# Mutating a nanobody against PqqD

The target was coenzyme PQQ synthesis protein D (PqqD) from Novosphingobium, and the binder was a 123-residue nanobody.

Target sequence: MGKLVQRAWGMLGSAQENSTLLLNVQAGRYHELNEVASRIWELLAQPIDEDDIVATLEAEYDVPAADCRDQVIAFLRELRERGMLEVV

Starting nanobody: QVQLQESGGGLVQAGGSLRLSCTASGRGFSSYTMGWFRQAPGKDREFVAAIGRLGLITDNAGSVKGRFTISRDNAKNTVYLQMNSLKPEDTAVYYCAASSLSDAADESDADYWGQGTQVTVSS

Co-folded model of the target and the binder:
Amino acid sequence: MGKLVQRAWGMLGSAQENSTLLLNVQAGRYHELNEVASRIWELLAQPIDEDDIVATLEAEYDVPAADCRDQVIAFLRELRERGMLEVV
Amino acid sequence: QVQLQESGGGLVQAGGSLRLSCTASGRGFSSYTMGWFRQAPGKDREFVAAIGRLGLITDNAGSVKGRFTISRDNAKNTVYLQMNSLKPEDTAVYYCAASSLSDAADESDADYWGQGTQVTVSS
């Protein structure tokens, strides 16, 4: 995977109170991102390094029982597999 | 191997609510995308909802958007479907499915299936 990633084209988004609703135009499906996933999605609005995403979330959330890096990497992999993430 | 067992189906009046559960036995539950499908009499099985491995992203069919909520508890190896504002059109056998792929909205991508639980919504 390259160093910079961002949102793939084709998603129409609507911010909700604690989530993000996405319409995947090509697939015709609705995705819903919870609060943490929504924050990651916001950071992906422009090219960003995976390490910077991790650092931002570590600074913004207190997640002492969970490995923030491993969860971010796993989530970005899910987005890539779904065609929602691109390498810049 | 993973074995899936649904529960929580039954008869409910239109406008009512029901919560389905699907418990997985075996190892690796947290490695699967989990989903719900349903099949009404005389129709093809259709996608209802799915939830990613981490529970961070969910997918919903348009027909249930805003009414059904999928969730998971990896500590209990269980996925849930909370069904609100039920309509007679929701009457179907509901199946739990597990997939090693991140996008499990296509039934052909499911690796494991439960036996199904009947939901009947009366008018």

The site on PqqD combined a strand, running through Tyr30, His31 and Glu32, with a helical surface carrying hydrophobic Phe75 and charged Glu78, Glu81 and Arg82. The nanobody met it mainly through its CDR2 and CDR3 loops.

All structures and effects here came from computation, not experiment. Numbering is sequential along each chain, with no antibody scheme, and every mutation is in the nanobody.

## 1. G52L, L54W and D103W

In CDR2, Gly52 grazed the target's Glu78 and Arg82, while Leu54 rested on Ala74 and Phe75. In CDR3, Asp103 formed a salt bridge with the target's Arg29. The candidate came out behind the starting design in the prediction, with no reliable binding mode. Three larger side chains may have crowded the interface.

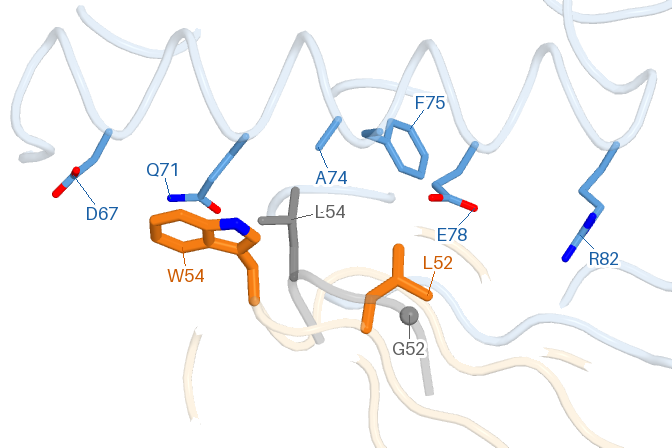
L54W and G52L near the target's Ala74, Phe75 and Glu78, with old side chains gray, new ones orange and target residues blue. Here and below, any dashes link polar atoms that lie close in one sampled model; the text counts only contacts that most of the models share.

## 2. G28S, T33S and D103Y

The binder's Gly28 and Thr33, in CDR1, made no lasting contact, and Asp103 paired with the target's Arg29. This combination was a predicted gain and became the current lead. Both serines stayed clear of PqqD, while Tyr103 lay against its Arg82. Aromatic rings pack well on arginine, though no mutation here was tested alone.

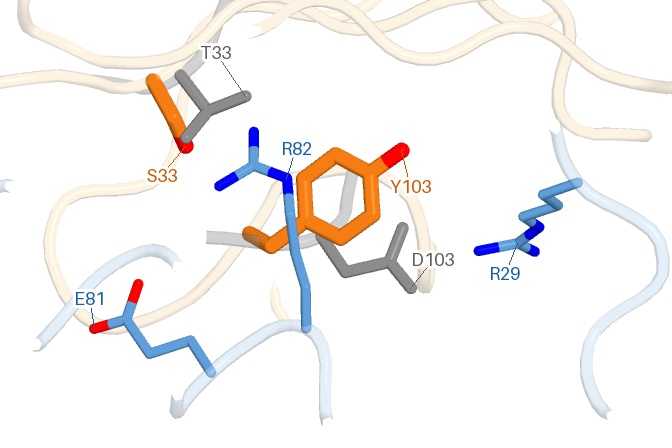
D103Y and T33S with the target's Arg29, Glu81 and Arg82.

## 3. R53Y, S100R and A105E

Arg53 formed salt bridges with the target's Glu78 and Glu81, Ser100 brushed Arg77, and the Ala105 backbone hydrogen-bonded to Arg29. The result was inferior to the lead by the score. Tyr53 packed on the target's Arg77 and Glu78, Arg100 hardly reached Glu81, and Glu105 paired with Arg29. Perhaps these contacts could not replace Arg53's charge pairing.

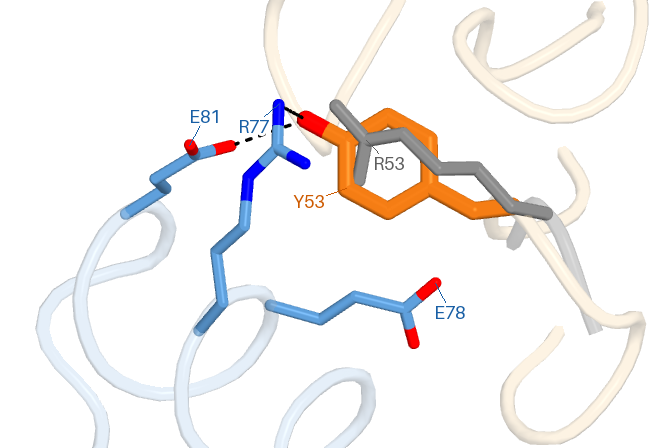
R53Y beside the target's Arg77, Glu78 and Glu81.

## 4. T58P, D59P and Y103W

Thr58 bonded backbone to backbone with the target's Glu32. Asp59 engaged its His31 and Arg82, and Tyr103 also touched Arg82. The predicted loss was large, and the candidate could not be placed with confidence. Proline lacks a backbone NH, so the pair probably disrupted strand pairing, besides removing Asp59's charge.

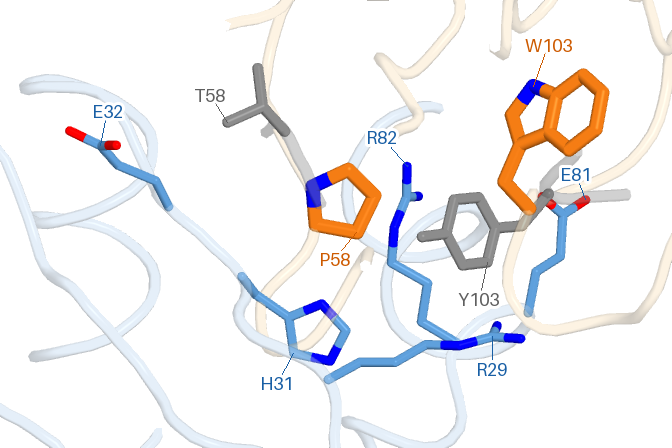
Y103W and T58P, overlaid on the lead's pose, with the target's His31, Glu32 and Arg82.

## 5. G52N, L56Y and D59P

Gly52 skimmed the target's Glu78 and Arg82, Leu56 sat against Asn34 and Phe75, and Asp59 held His31 and Arg82. This was a far poorer predicted binder, with no dependable pose. Proline at 59 was again a suspect, but either companion could have contributed.

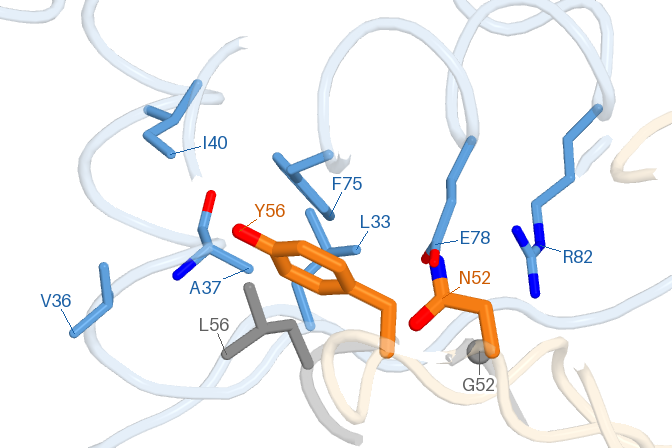
L56Y and G52N, overlaid on the lead's pose, near the target's Ala37, Phe75 and Glu78.

## 6. L56I, I57V and T58S

Leu56 and Thr58 made backbone bonds to the target's Asn34 and Glu32. Between them, Ile57 nestled among its His31, Leu33, Phe75, Arg82 and Met84. The candidate fell far behind in the prediction, and its placement was uncertain. Even conservative changes apparently upset this stretch, suggesting a close fit.

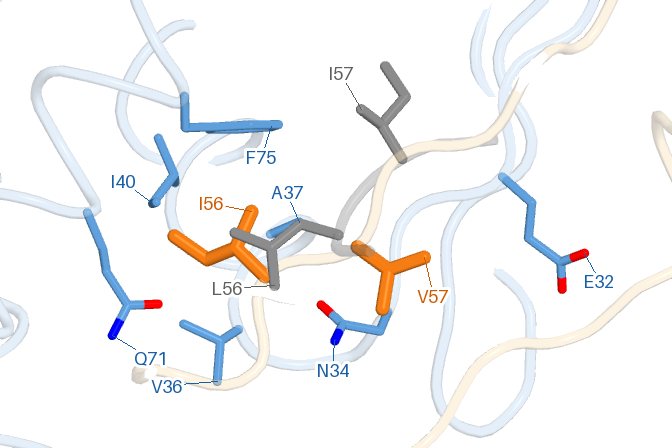
L56I and I57V near the target's Glu32, Asn34 and Phe75.

## 7. Y103I

Tyr103 leaned on the target's Arg82. Isoleucine proved superior by the score and joined the current lead. It made no persistent contact with PqqD, so the contacts do not explain the gain.

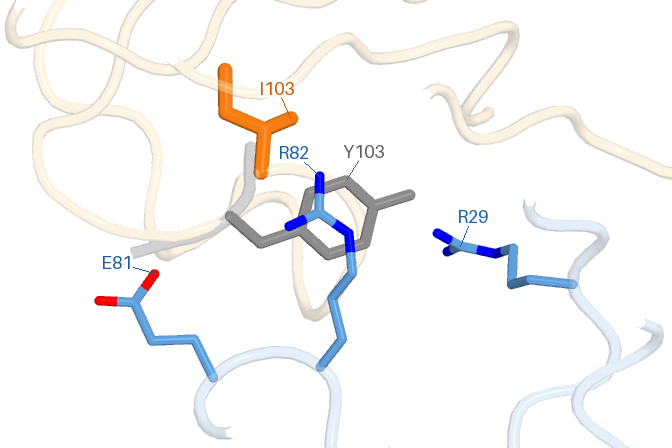
Y103I with the target's Arg29, Glu81 and Arg82.

## 8. G52N, I57H and S102A

Gly52 lay just by the target's Glu78, Ile57 filled the pocket around Leu33 and Phe75, and Ser102 touched Glu81 and Arg82. Together the mutations were predicted to destabilize the complex greatly, and no trustworthy pose emerged. A polar histidine in a largely hydrophobic pocket was one plausible cause.

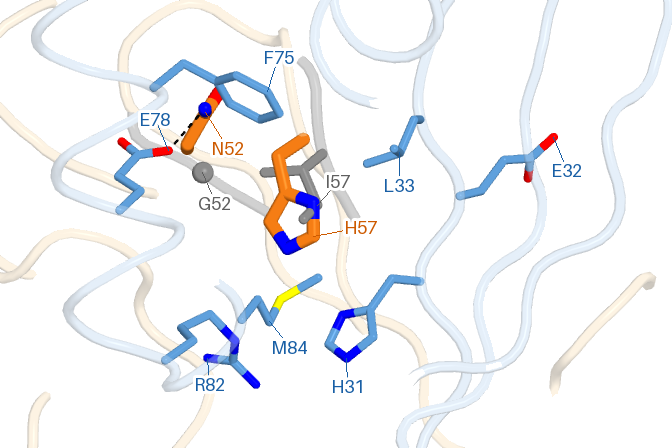
I57H and G52N near the target's Leu33, Phe75, Glu78 and Met84.

## 9. L54F

By now Leu54 rested on the target's Gln71. Phenylalanine made a better predicted binder and was carried forward. Its ring covered both Gln71 and Ala74, while the binder's Leu56 gained contact with the target's Ala37. The broader side chain probably suited the helix surface left open by the small Ala74.

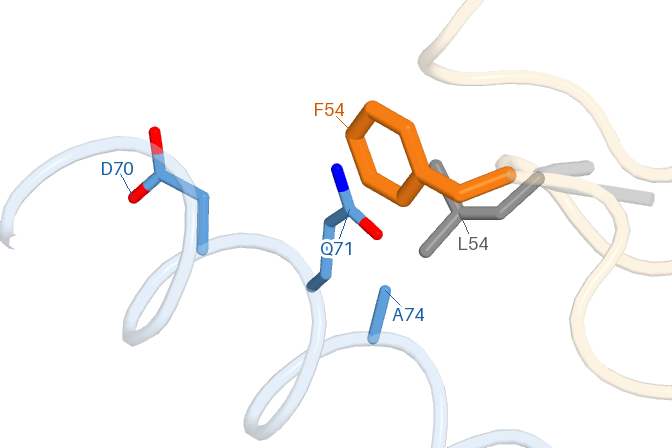
L54F with the target's Asp70, Gln71 and Ala74.

## 10. G52R

Gly52 had only glancing contact with the target's Glu78 and Arg82. Arginine here brought a predicted loss. It formed a salt bridge with the target's Glu81 but sat near the like-charged Arg82, and the binder's Arg53 lost its bonds to Glu78. As every replacement of Gly52 had fared worse, space there was probably limited.

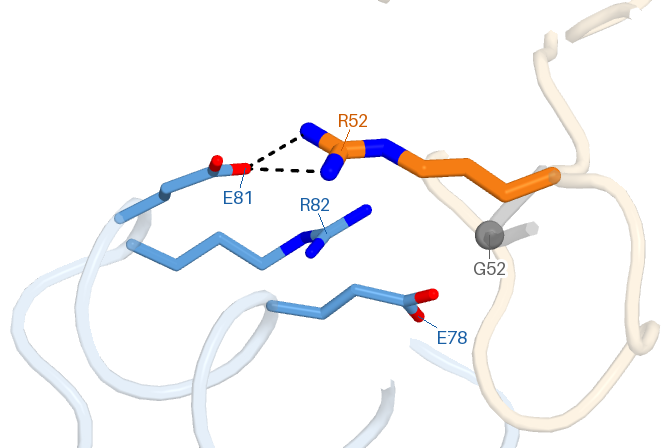
G52R among the target's Glu78, Glu81 and Arg82.

## 11. S102R

Ser102 touched the target's Glu81 and hydrogen-bonded to it through the backbone. The prediction was essentially unchanged, so the lead stayed. Arg102 only brushed the target's Arg77 and Glu81, but the binder's Leu101 and Ile103 picked up contacts that may have compensated.

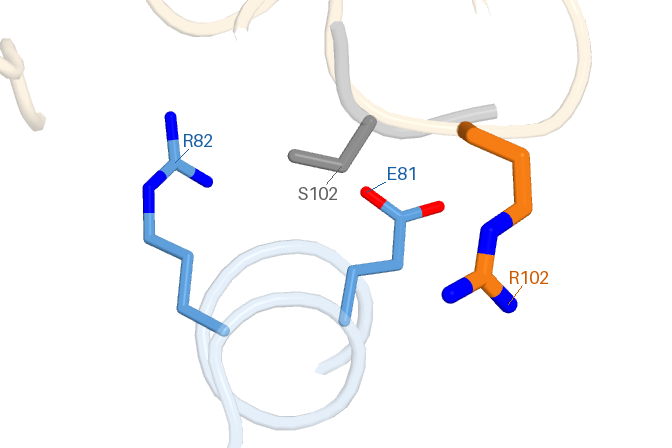
S102R beside the target's Glu81 and Arg82.

## 12. I57L, D59R and A105R

Ile57 occupied its pocket, Asp59 paired with the target's Arg82, and Ala105 grazed Arg29 and Glu81. The candidate was far inferior by the score and lacked a credible pose. Both new arginines would have faced target arginines, making repulsion a likely factor.

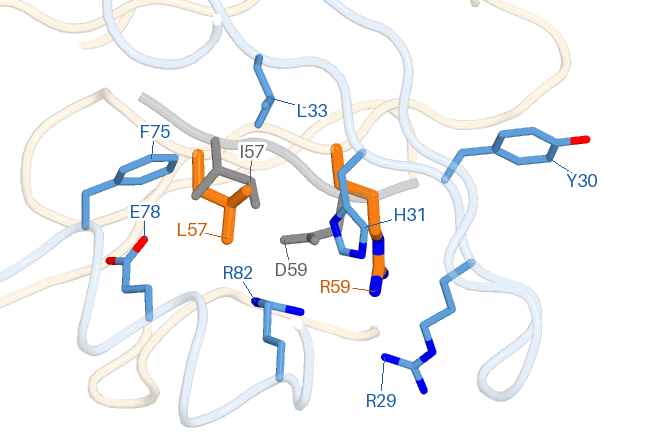
I57L and D59R near the target's His31, Phe75 and Arg82.

## 13. I57T

Ile57 contacted the target's His31, Leu33, Phe75, Glu78, Arg82 and Met84. This single mutation caused a large predicted loss. Threonine hydrogen-bonded to Glu78 but packed only on Leu33 and Phe75, and the binder's Arg53 lost its salt bridges. The smaller, polar side chain seemingly left the pocket underfilled.

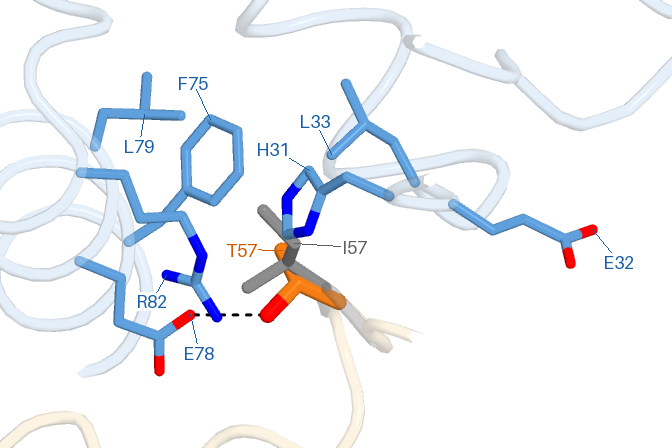
I57T among the target's His31, Leu33, Phe75 and Glu78.

## 14. F54M, L101W and S102H

Phe54 covered the target's Gln71 and Ala74, Leu101 skimmed Arg77 and Glu81, and Ser102 bonded to Glu81. In the prediction, this candidate came out far behind. Trp101 and His102 both packed on Glu81, whereas Met54 scarcely reached Ala74. Losing the ring at 54 may have mattered, though the bulkier CDR3 could share the blame.

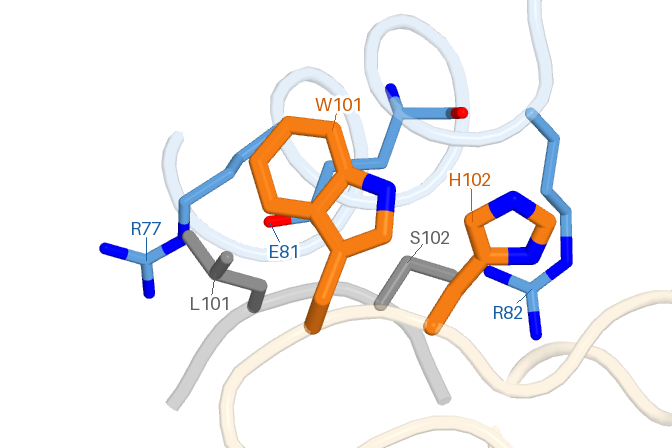
S102H and L101W with the target's Arg77, Glu81 and Arg82.

## 15. T58I

Thr58 paired with the target's Glu32 through the backbone. Isoleucine gave a much poorer predicted binder, with no convincing pose. A backbone bond alone does not explain this, but threonine's size and hydroxyl may both have helped seat the strand.

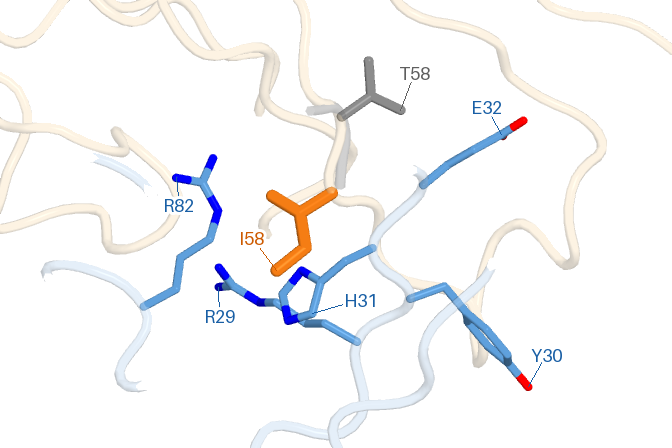
T58I, overlaid on the lead's pose, with the target's Tyr30, His31 and Glu32.

## 16. L56W, S102R and I103Y

Leu56 packed on the target's Asn34, Ala37 and Phe75, Ser102 touched Glu81, and Ile103 just reached Arg29. The set was predicted to stabilize the complex and became the current lead.

Trp56 kept the backbone bond to the target's Asn34, extended its packing to Val36, Ile40, Gln71 and Val72, and hydrogen-bonded to Gln71. Arg102 contributed little contact, while Tyr103 lay on the target's Glu81 and Arg82. Trp56 was not tested alone, but filling this hydrophobic groove was the likeliest benefit, since S102R had been neutral and tyrosine at 103 had earlier trailed isoleucine.

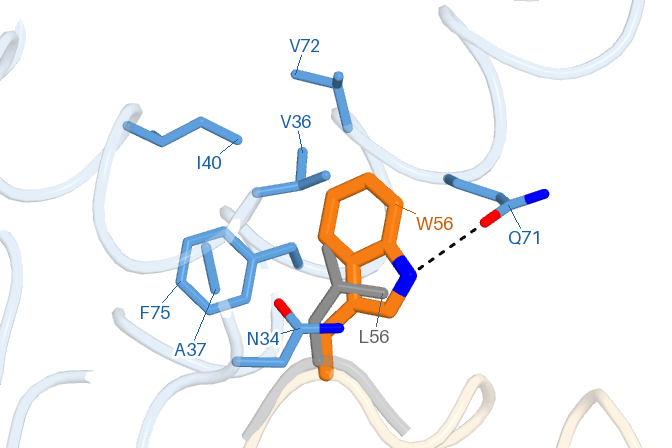
L56W among the target's Val36, Ala37, Ile40, Gln71, Val72 and Phe75.

## 17. I57L

Ile57 still spanned the target's pocket from His31 to Met84. Its isomer leucine was inferior by the score. Leu57 retained most of the packing but lost the target's His31 and Arg82, and the binder's Arg53 lost its salt bridge to Glu81. The pocket appeared sensitive to branching as well as size.

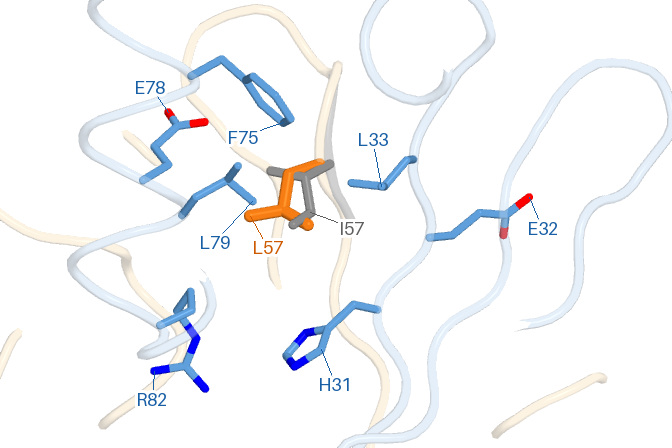
I57L among the target's His31, Leu33, Phe75 and Arg82.

## The final design

Candidate 16 was the best overall, a far better predicted binder than the start, with a confidently modelled interface. It carried G28S, T33S, L54F, L56W, S102R and D103Y.

Final sequence: QVQLQESGGGLVQAGGSLRLSCTASGRSFSSYSMGWFRQAPGKDREFVAAIGRFGWITDNAGSVKGRFTISRDNAKNTVYLQMNSLKPEDTAVYYCAASSLRYAADESDADYWGQGTQVTVSS

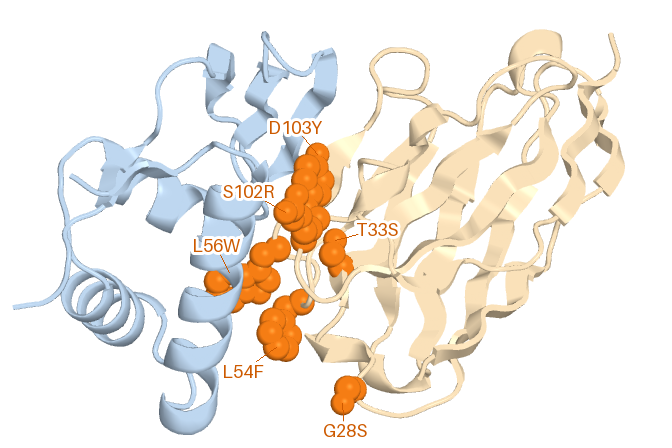
The final complex, with PqqD pale blue, the nanobody pale orange and side chains that differ from the start as orange spheres.

## What PqqD wants from a binder

The predictions favored a CDR2 that pairs with the target's strand and fills the neighbouring hydrophobic surface. Binder residues 56, 58 and 60 made backbone bonds to the target's Asn34, Glu32 and Tyr30. The preferred side chains were phenylalanine at 54 over the helix, tryptophan at 56 in the groove, isoleucine at 57 in the pocket and threonine at 58.

Complementary charges flanked this core: the binder's Arg53 met the target's Glu78 and Glu81, and its Asp59 met Arg82. CDR3 was more forgiving, accepting serine or arginine at 102 and isoleucine or tyrosine at 103.

The predictions argued against enlarging Gly52 or replacing Ile57 or Thr58, even with similar residues. Prolines in the paired strand and positive charges facing the target's arginines also looked unfavorable, though that evidence came mostly from combined mutations.